Engineer: The target is a DUF2383 domain-containing protein, and its site is a largely helical surface with adjoining loops.

Target sequence: MEANKSYKSFNENKSIEELKYNMLQYTIRIEEELIEYKFYQNLIEASTFKGNSMNLFENLEMFKKDIKTTEKEAFALLDEIKLHSNSISNKIECDDLSCDNFFINKHNELEEKTYNFFRKCKAFKIQMFQYLESVLKI

Starting nanobody: QVQLVESGGGLVQAGGSLRLSCAASGSISSIIFTGWYRQAPGKERELVAAINRSGDSTYYADSVKGRFTISRDNAKNTVYLQMNSLKPEDTAVYYCAALNLRAVKLYWGQGTQVTVSS

Predicted starting complex, target first:
């Protein structure tokens, strides 16, 4: 129930340096997810599974596909963050509030995308690990 | 809540052998895979070998197949990497990593240096 919070009161009071710092932190966290997802891909490919698990092949293929989709989303998000971070660094001084509001609204949209990405990653990992626990020979 | 401690690194001449150990402590009952990664200077961290909890499923990178063997001793909660026929290209910091199913987290050790001189 918290997918889209009003951002006006938080970012309207933040300095340019705080906004740049937030984007750096999002980059680091996304890159950490990519390292973990590569491990998960290797785990699925290297593992021995219980031979009588229902729909084993189909479910494993679904998780492999979802890993690849998440990796593509992560790279796209990193690109958006880089472009916005460059925009922050090159901000042209504006005389009116509408220029600052447009910039802040763009920042808010990107933070929402990033938040939703992390939520999806957490939900995916829970589903995948619960399934793997049931089908892995461990 | 999982602590991984690597040991066994050191300096060895090409053609030599080393055995790395990764001792796990803490909330280890949910660890389902343990692996060895390595990172040479200026390079990305790469998976070298991995083993599941029972020990009957293993993975090896192509660059180490036939030379490295991963094994485990569950009584000691320890995973070993036996490295034979070492080459200068194997020089790296070797990291133990463990996948904890319940915590939904990949844990890392501090790393142990392996240096292979020509």
């Amino acid at each position: 129930m918290e997918a889209n919070k009003s951002y006006k009161s938080f970012n309207e009071n933040k300095s340019i340096e705080e906004l740049k710092y937030n984007m750096l932190q999002y980059t680091i966290r996304i890159e950490e997810e990519l390292i973990e997802y590569k491990f998960y891909q290797n785990l699925i490919e290297a593992s021995t599974f219980k031979g009588n698990s229902m729909n084993l092949f189909e479910n494993l293929e679904m998780f492999k596909k979802d890993i690849k989709t998440t990796e593509k989303e992560a790279f796209a998000l990193l690109d958006e963050i880089k472009l916005h971070s460059n925009s922050i660094s090159n901000k042209i001084e504006c005389d009116d509030l509408s220029c600052d509001n447009f910039f802040i609204n763009k920042h808010n949209e990107l933070e929402e995308k990033t938040y939703n990405f992390f939520r999806k990653c957490k939900a995916f990992k829970i589903q995948m690990f619960q399934y793997l626990e049931s089908v892995l020979k461990i | 809540q999982v602590q991984l401690v690597e040991s066994g690194g050191g300096l060895v001449q090409a053609g030599g052998s080393l055995r790395l150990s990764c001792a796990a402590s803490g909330s280890i009952s949910s660890i389902i895979f343990t692996g060895w990664y390595r990172q040479a200077p200026g390079k990305e961290r790469e998976l070298v070998a991995a083993i599941n909890r029972s020990g009957d499923s293993t993975y090896y990178a192509d660059s180490v197949k036939g030379r490295f063997t991963i094994s485990r001793d569950n009584a000691k909660n320890t995973v070993y990497l036996q490295m034979n026929s070492l080459k200068p290209e194997d020089t790296a910091v070797y990291y133990c990593a463990a996948l904890n199913l319940r915590a939904v987290k990949l844990y890392w050790g501090q790393g142990t240096q392996v240096t292979v001189s020509s």

How do they meet?

Analyst: The nanobody's CDR3 covers target Phe39, Lys125, Phe129 and Glu133. CDR1 and CDR2 reach target Leu43, Ala46, Thr48 and Ile138, while the framework meets target Ile35, Phe39 and Asn42. Numbering is sequential along each chain, with no antibody scheme. Both the structures and the binding outcomes are computed, not measured. Each step edits the best nanobody so far, the parent sequence.

Engineer: Where does S57F+L101G stand relative to the starting sequence?

Analyst: Behind it, by prediction. Binder Ser57 hydrogen-bonds to target Thr48 and the Ala46 backbone, while binder Leu101 lies against target Phe129 and Glu133. The variant has no reliable pose, but losing a hydroxyl or a nonpolar side chain could each matter.

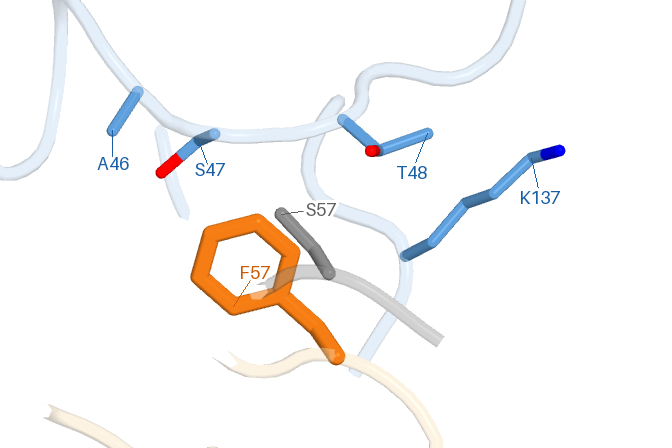
S57F beside target Ala46, Thr48 and Lys137, with the old side chain gray, the new one orange and target residues blue. Each close-up shows one of several predicted models, with close polar atoms joined by dashes; only those that persist from model to model count as bonds in the text.

Engineer: Would L99D+L101P bind less well than the parent sequence?

Analyst: Yes, less well, as modelled, so the parent sequence stays. Binder Leu99 rests on target Phe39 and Phe129. The variant's placement is uncertain, though burying a charged aspartate beside those rings is probably costly.

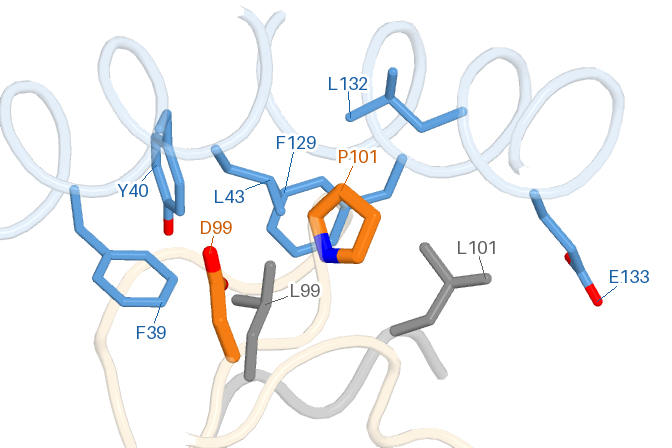
L99D+L101P laid onto the parent's pose, near target Phe39, Leu43, Phe129 and Glu133.

Engineer: Does F33I+K105R strengthen, weaken or preserve binding?

Analyst: Preserves it, by this estimate, and neither edit is kept. Binder Ile33 retains target Leu43 and adds Phe39, while binder Arg105 only grazes target Phe129, like the lysine. New framework contacts with target Ile35 and Phe39 bring no net advantage.

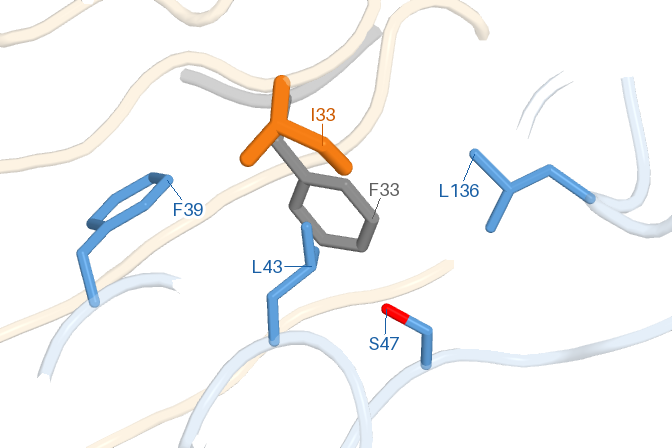
F33I with target Phe39, Leu43, Ser47 and Leu136.

Engineer: Tell me what L99A+L101P does to affinity.

Analyst: Leaves predicted affinity about unchanged, so the parent sequence stands. Binder Ala99 keeps only target Phe39, binder Pro101 keeps only target Phe129, and binder Val104 loses that ring. Since the aspartate variant also carries Pro101, position 99 apparently accepts shrinking more readily than a charge.

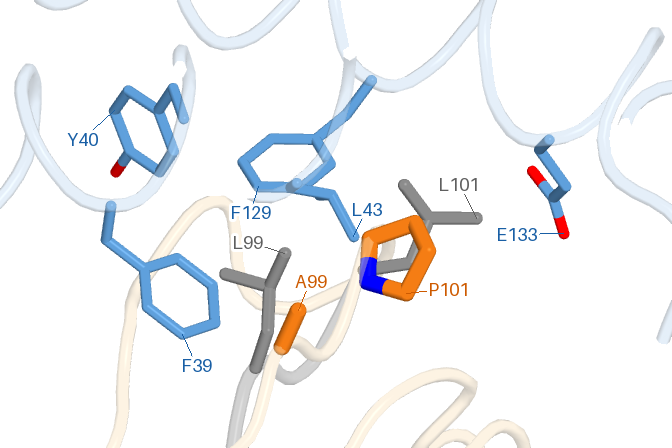
L99A+L101P with target Phe39, Leu43, Phe129 and Glu133.

Engineer: Where does V104Q+K105M stand against the parent sequence?

Analyst: Level with it in the prediction, and it is not adopted. Binder Gln104 holds target Phe129 but loses Lys125, and binder Met105 makes no consistent contact. Added contacts with target Ile35 and Asn42 may compensate.

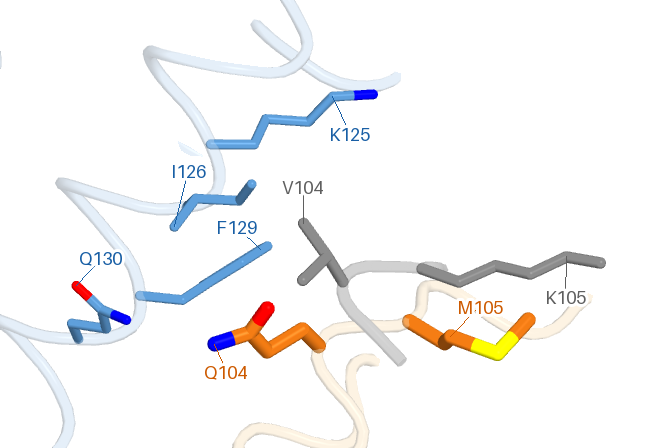
V104Q+K105M with target Lys125, Ile126, Phe129 and Gln130.

Engineer: Would Y59W+L101P bind less well?

Analyst: No, it is predicted to bind better, and it becomes the parent sequence. Binder Trp59 spans target Asn42 and Ala46, where tyrosine reaches only Ala46. Binder Pro101 keeps leucine's contacts with target Phe129 and Glu133. A broader ring and a stiffer CDR3 may both help, but neither edit is tested alone.

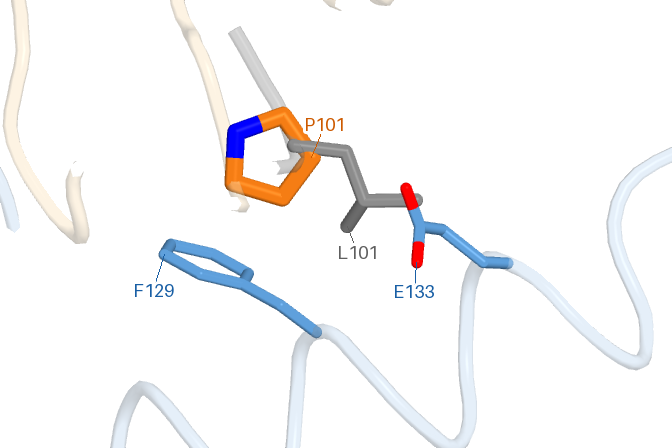
L101P with target Phe129 and Glu133.

Engineer: What is your best estimate for I32L?

Analyst: It weakens binding, by this estimate, so binder Ile32 stays. That residue only brushes target Leu136 in the parent sequence, and the variant cannot be placed reliably. The contacts don't explain this result.

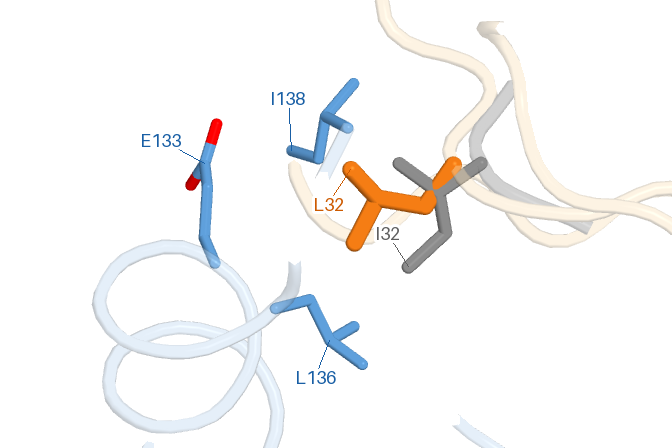
I32L with target Glu133, Leu136 and Ile138.

Engineer: What does S54F+W59Y+P101N do to affinity?

Analyst: Lowers predicted affinity sharply, and it is dropped. No dependable pose emerges. The step removes binder Trp59 and Pro101 and puts a bulky ring where binder Ser54 skims target Ile138. Any of these could contribute.

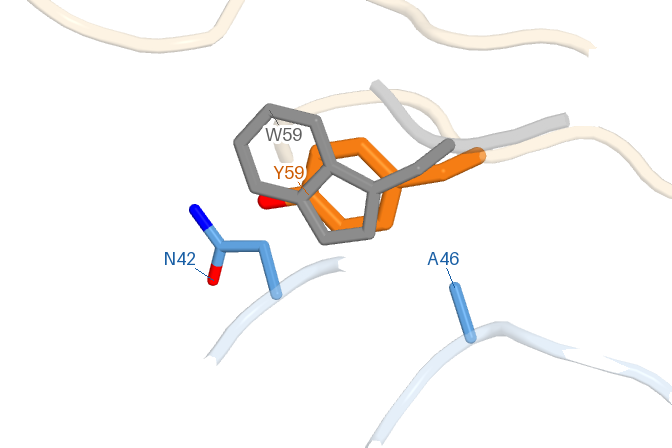
W59Y with target Asn42 and Ala46.

Engineer: How does F33Y+K105Q compare with the parent sequence?

Analyst: It comes out ahead in predicted binding, and both edits carry forward. Binder Tyr33 lies against target Phe39 and Leu43, as phenylalanine does in the parent sequence. Binder Gln105 lightly touches target Phe129, where lysine has no steady partner. Such similar contacts leave the gain unexplained.

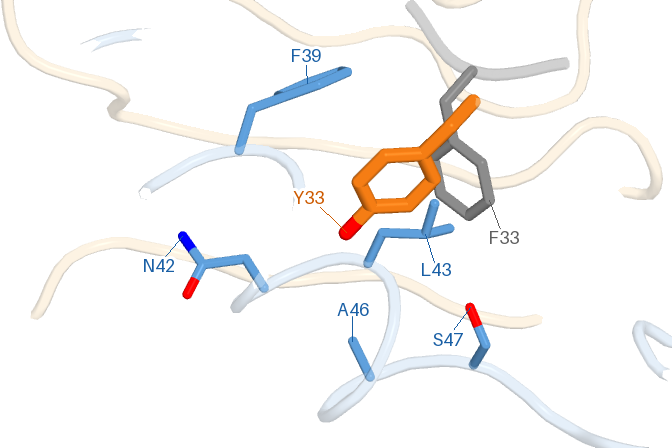
F33Y with target Phe39, Asn42, Leu43 and Ala46.

Engineer: Would Y33W+V104W+L106H bind less well?

Analyst: Yes, far less well, as computed, so it is discarded. Binder Tyr33 already meets target Phe39 and Leu43, binder Val104 meets target Lys125, Ile126 and Phe129, and binder Leu106 meets target Glu36 and Phe39. Crowding by tryptophan or histidine's polarity could disrupt that fit, though the variant's pose is unresolved.

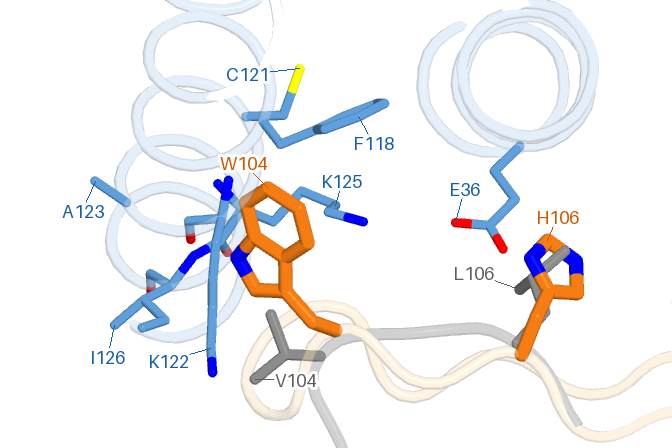
V104W+L106H laid onto the parent's pose, near target Glu36, Lys122, Lys125 and Ile126.

Engineer: Does L106I strengthen, weaken or preserve binding?

Analyst: Strengthens it, by this estimate, giving a new parent sequence. Binder Ile106 keeps target Glu36 and Phe39 and adds Tyr40 and Phe129. Branching nearer the backbone seems to suit the space between these helices. Binder Arg102 also gains target Glu133, and binder Trp108 trades target Ile35 for Phe39.

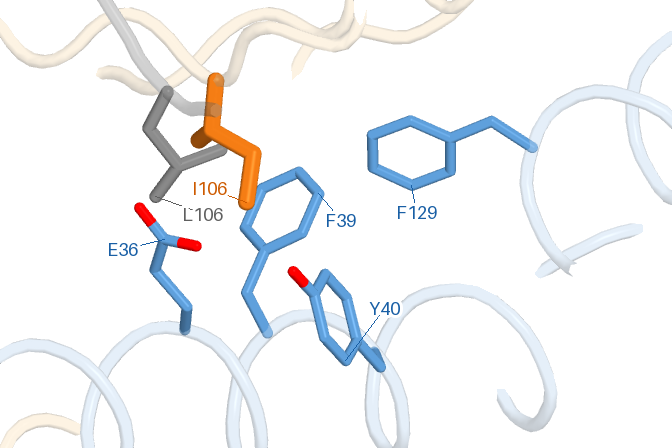
L106I with target Glu36, Phe39, Tyr40 and Phe129.

Engineer: Tell me what S54I does to affinity.

Analyst: Lowers it greatly, in the prediction, so binder Ser54 stays. Serine hydrogen-bonds to the backbone of target Ile138, whereas isoleucine merely grazes target Thr48 and Lys137. The nanobody shifts, gaining contact with target Ile35 but losing hydrogen bonds from binder Tyr37 to target Asn42 and from binder Asn52 to the target's Lys137 backbone. This spot seems to need something small and polar.

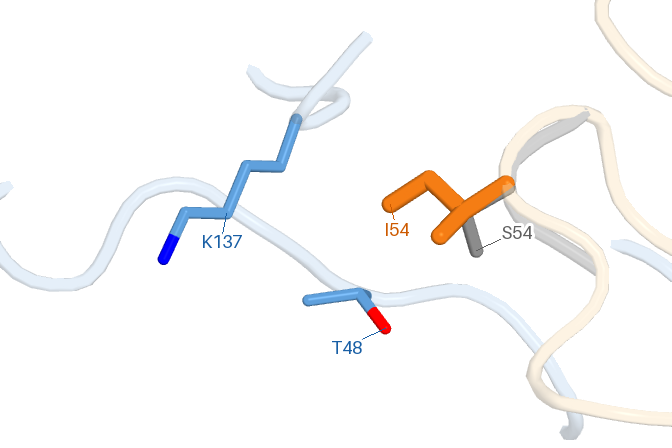
S54I with target Thr48 and Lys137, the old binder laid onto the new pose.

Engineer: Where does L99A+N100S+R102K stand?

Analyst: Ahead, by prediction, and it becomes the parent sequence. Binder Ala99 keeps target Phe39 but gives up Leu43 and Phe129. Binder Lys102 touches target Glu133 without arginine's salt bridge. Binder Ser100 newly brushes target Phe129, and binder Ile32 gains target Leu136. Smaller side chains may let the loop settle, but the contacts alone don't account for the improvement.

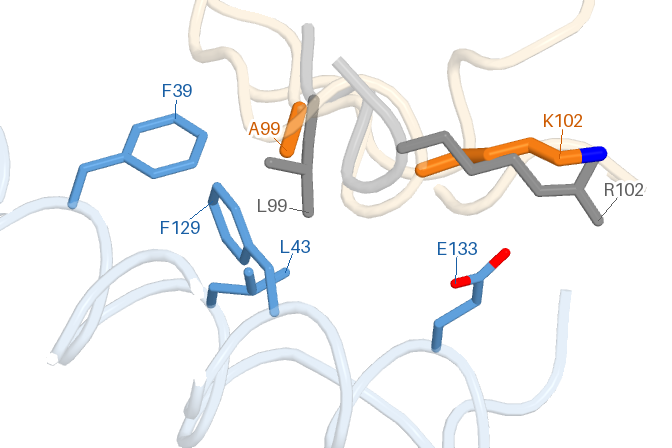
L99A+R102K with target Phe39, Leu43, Phe129 and Glu133.

Engineer: Would Q105W+I106P bind less well than the parent sequence?

Analyst: Yes, it is expected to bind much less well, and is not kept. Binder Gln105 hardly meets the target, but binder Ile106 sits among target Glu36, Phe39, Tyr40 and Phe129. Proline could remove that packing or distort the backbone. With no trustworthy pose, tryptophan's part stays open.

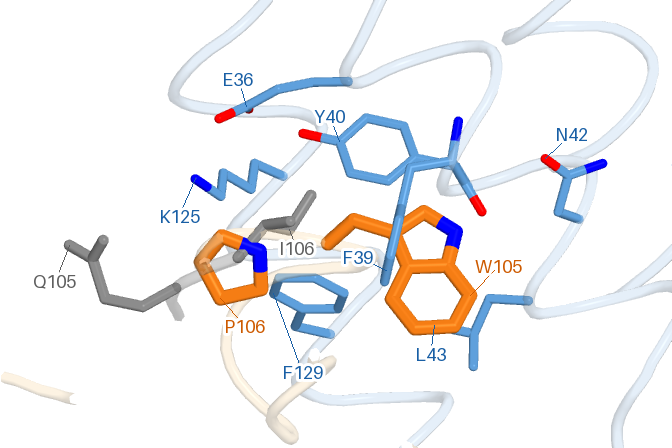
Q105W+I106P laid onto the parent's pose, near target Glu36, Phe39, Tyr40, Lys125 and Phe129.

Engineer: Could you estimate how Y33V+N52S affects binding?

Analyst: It weakens it greatly, by this estimate, leaving the parent sequence in place. Valine may be too short to replace binder Tyr33 against target Phe39 and Leu43. However, binder Asn52, which skims target Lys137 and Ile138, changes too, and the variant's placement is unclear.

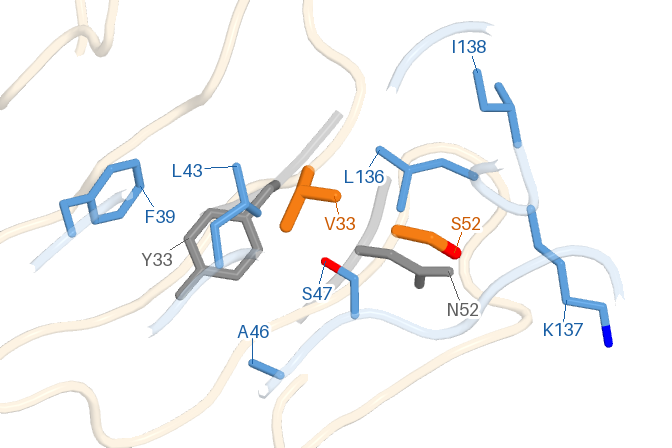
Y33V+N52S with target Phe39, Leu43, Lys137 and Ile138.

Engineer: What does W59V+V104Y do to affinity?

Analyst: Lowers computed affinity steeply, so both edits are dropped. Binder Val59 still touches target Ala46. Binder Tyr104 keeps target Ile126 and Phe129, hydrogen-bonds to target Gln130, and bonds through its own backbone to target Lys125. Despite further contacts elsewhere, binder Ser54 and Ser57 lose their hydrogen bonds to target Ile138 and Thr48, which may outweigh the gains.

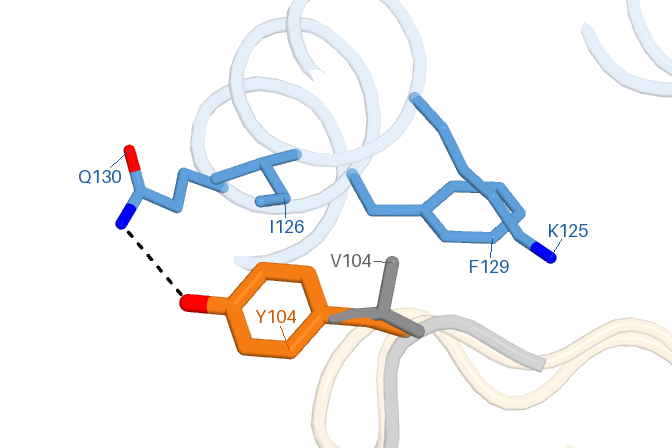
V104Y with target Lys125, Ile126, Phe129 and Gln130.

Engineer: Where does Y33I stand relative to the parent sequence?

Analyst: Far behind in predicted binding, so binder Tyr33 stays. Both side chains meet target Phe39 and Leu43, so the contacts offer no explanation. Isoleucine roughly matches phenylalanine in the earlier paired step, hinting that tyrosine's hydroxyl or the changed surroundings matter.

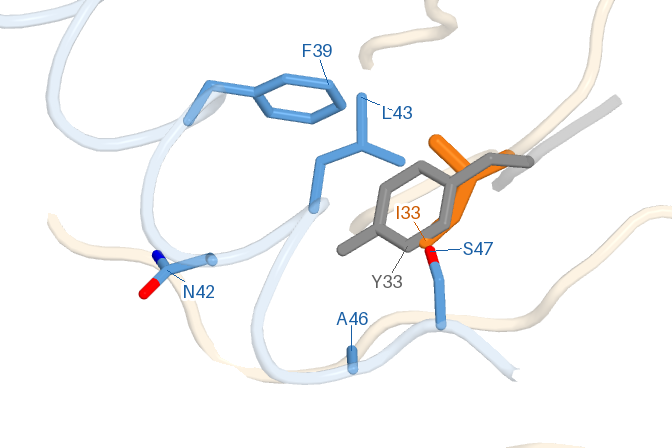
Y33I with target Phe39, Asn42, Leu43 and Ala46.

Engineer: Would I32R+Y33M+K102Y bind less well?

Analyst: Yes, far less well, as modelled, and the parent sequence stands. The step puts a charge where binder Ile32 meets target Leu136 and Ile138, removes the ring of binder Tyr33, and takes a positive charge away from target Glu133. Each could hurt, but there is no credible pose to examine.

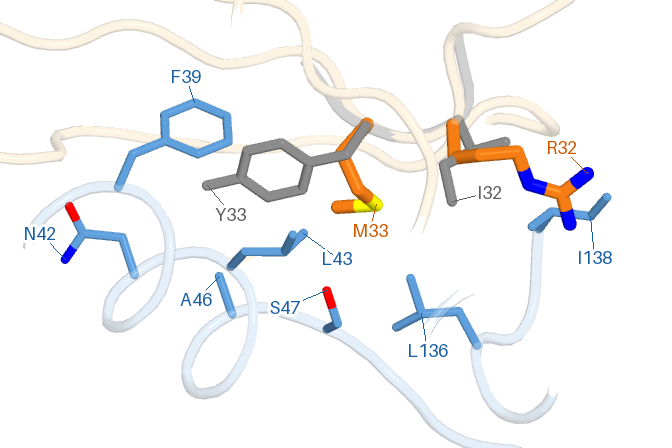
I32R+Y33M laid onto the parent's pose, near target Phe39, Leu43, Leu136 and Ile138.

Engineer: Which design is best overall?

Analyst: The one carrying F33Y+Y59W+L99A+N100S+L101P+R102K+K105Q+L106I. It is predicted to bind far better than the start, with a confidently modelled interface.

Its sequence: QVQLVESGGGLVQAGGSLRLSCAASGSISSIIYTGWYRQAPGKERELVAAINRSGDSTWYADSVKGRFTISRDNAKNTVYLQMNSLKPEDTAVYYCAAASPKAVQIYWGQGTQVTVSS

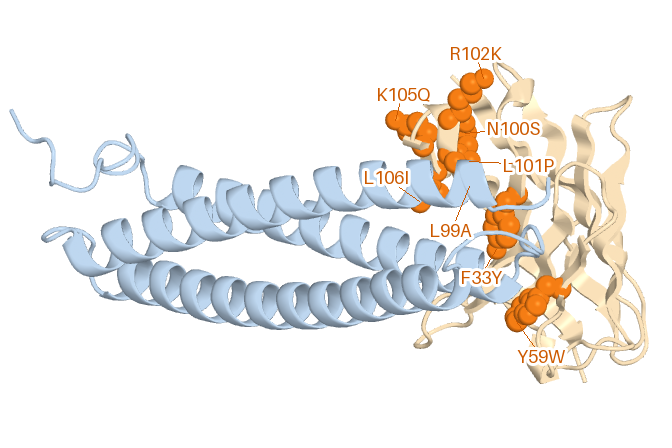
The whole final complex, with the target pale blue, the binder pale orange and side chains that differ from the start as orange spheres.

Engineer: What does this target want from a binder?

Analyst: The predictions favor compact nonpolar side chains around target Phe39 and Phe129, supplied by binder Ala99, Pro101, Val104 and Ile106. Of these, only Ile106 shows its benefit as a single edit. They also favor aromatics along the neighboring helical surface: binder Tyr33 on target Phe39 and Leu43 and, less certainly, binder Trp59 on target Ala46. Framework Tyr37, Leu47 and Trp108 cover the same helix but are untested.

At the target's loops, the predictions favor small hydrogen-bonding side chains, with binder Ser54 reaching the target's Ile138 backbone and binder Ser57 reaching target Thr48. Nearby, binder Ile32 covers target Leu136 and Ile138, and even leucine is a poorer substitute.

They disfavor bulk at binder position 54, aspartate at 99 and replacing Tyr33. Large aromatics at 104 and proline or histidine at 106 also look risky, though that evidence comes from combined edits. Extra contacts alone do not ensure better predicted binding, especially when the CDR2 hydrogen bonds are lost.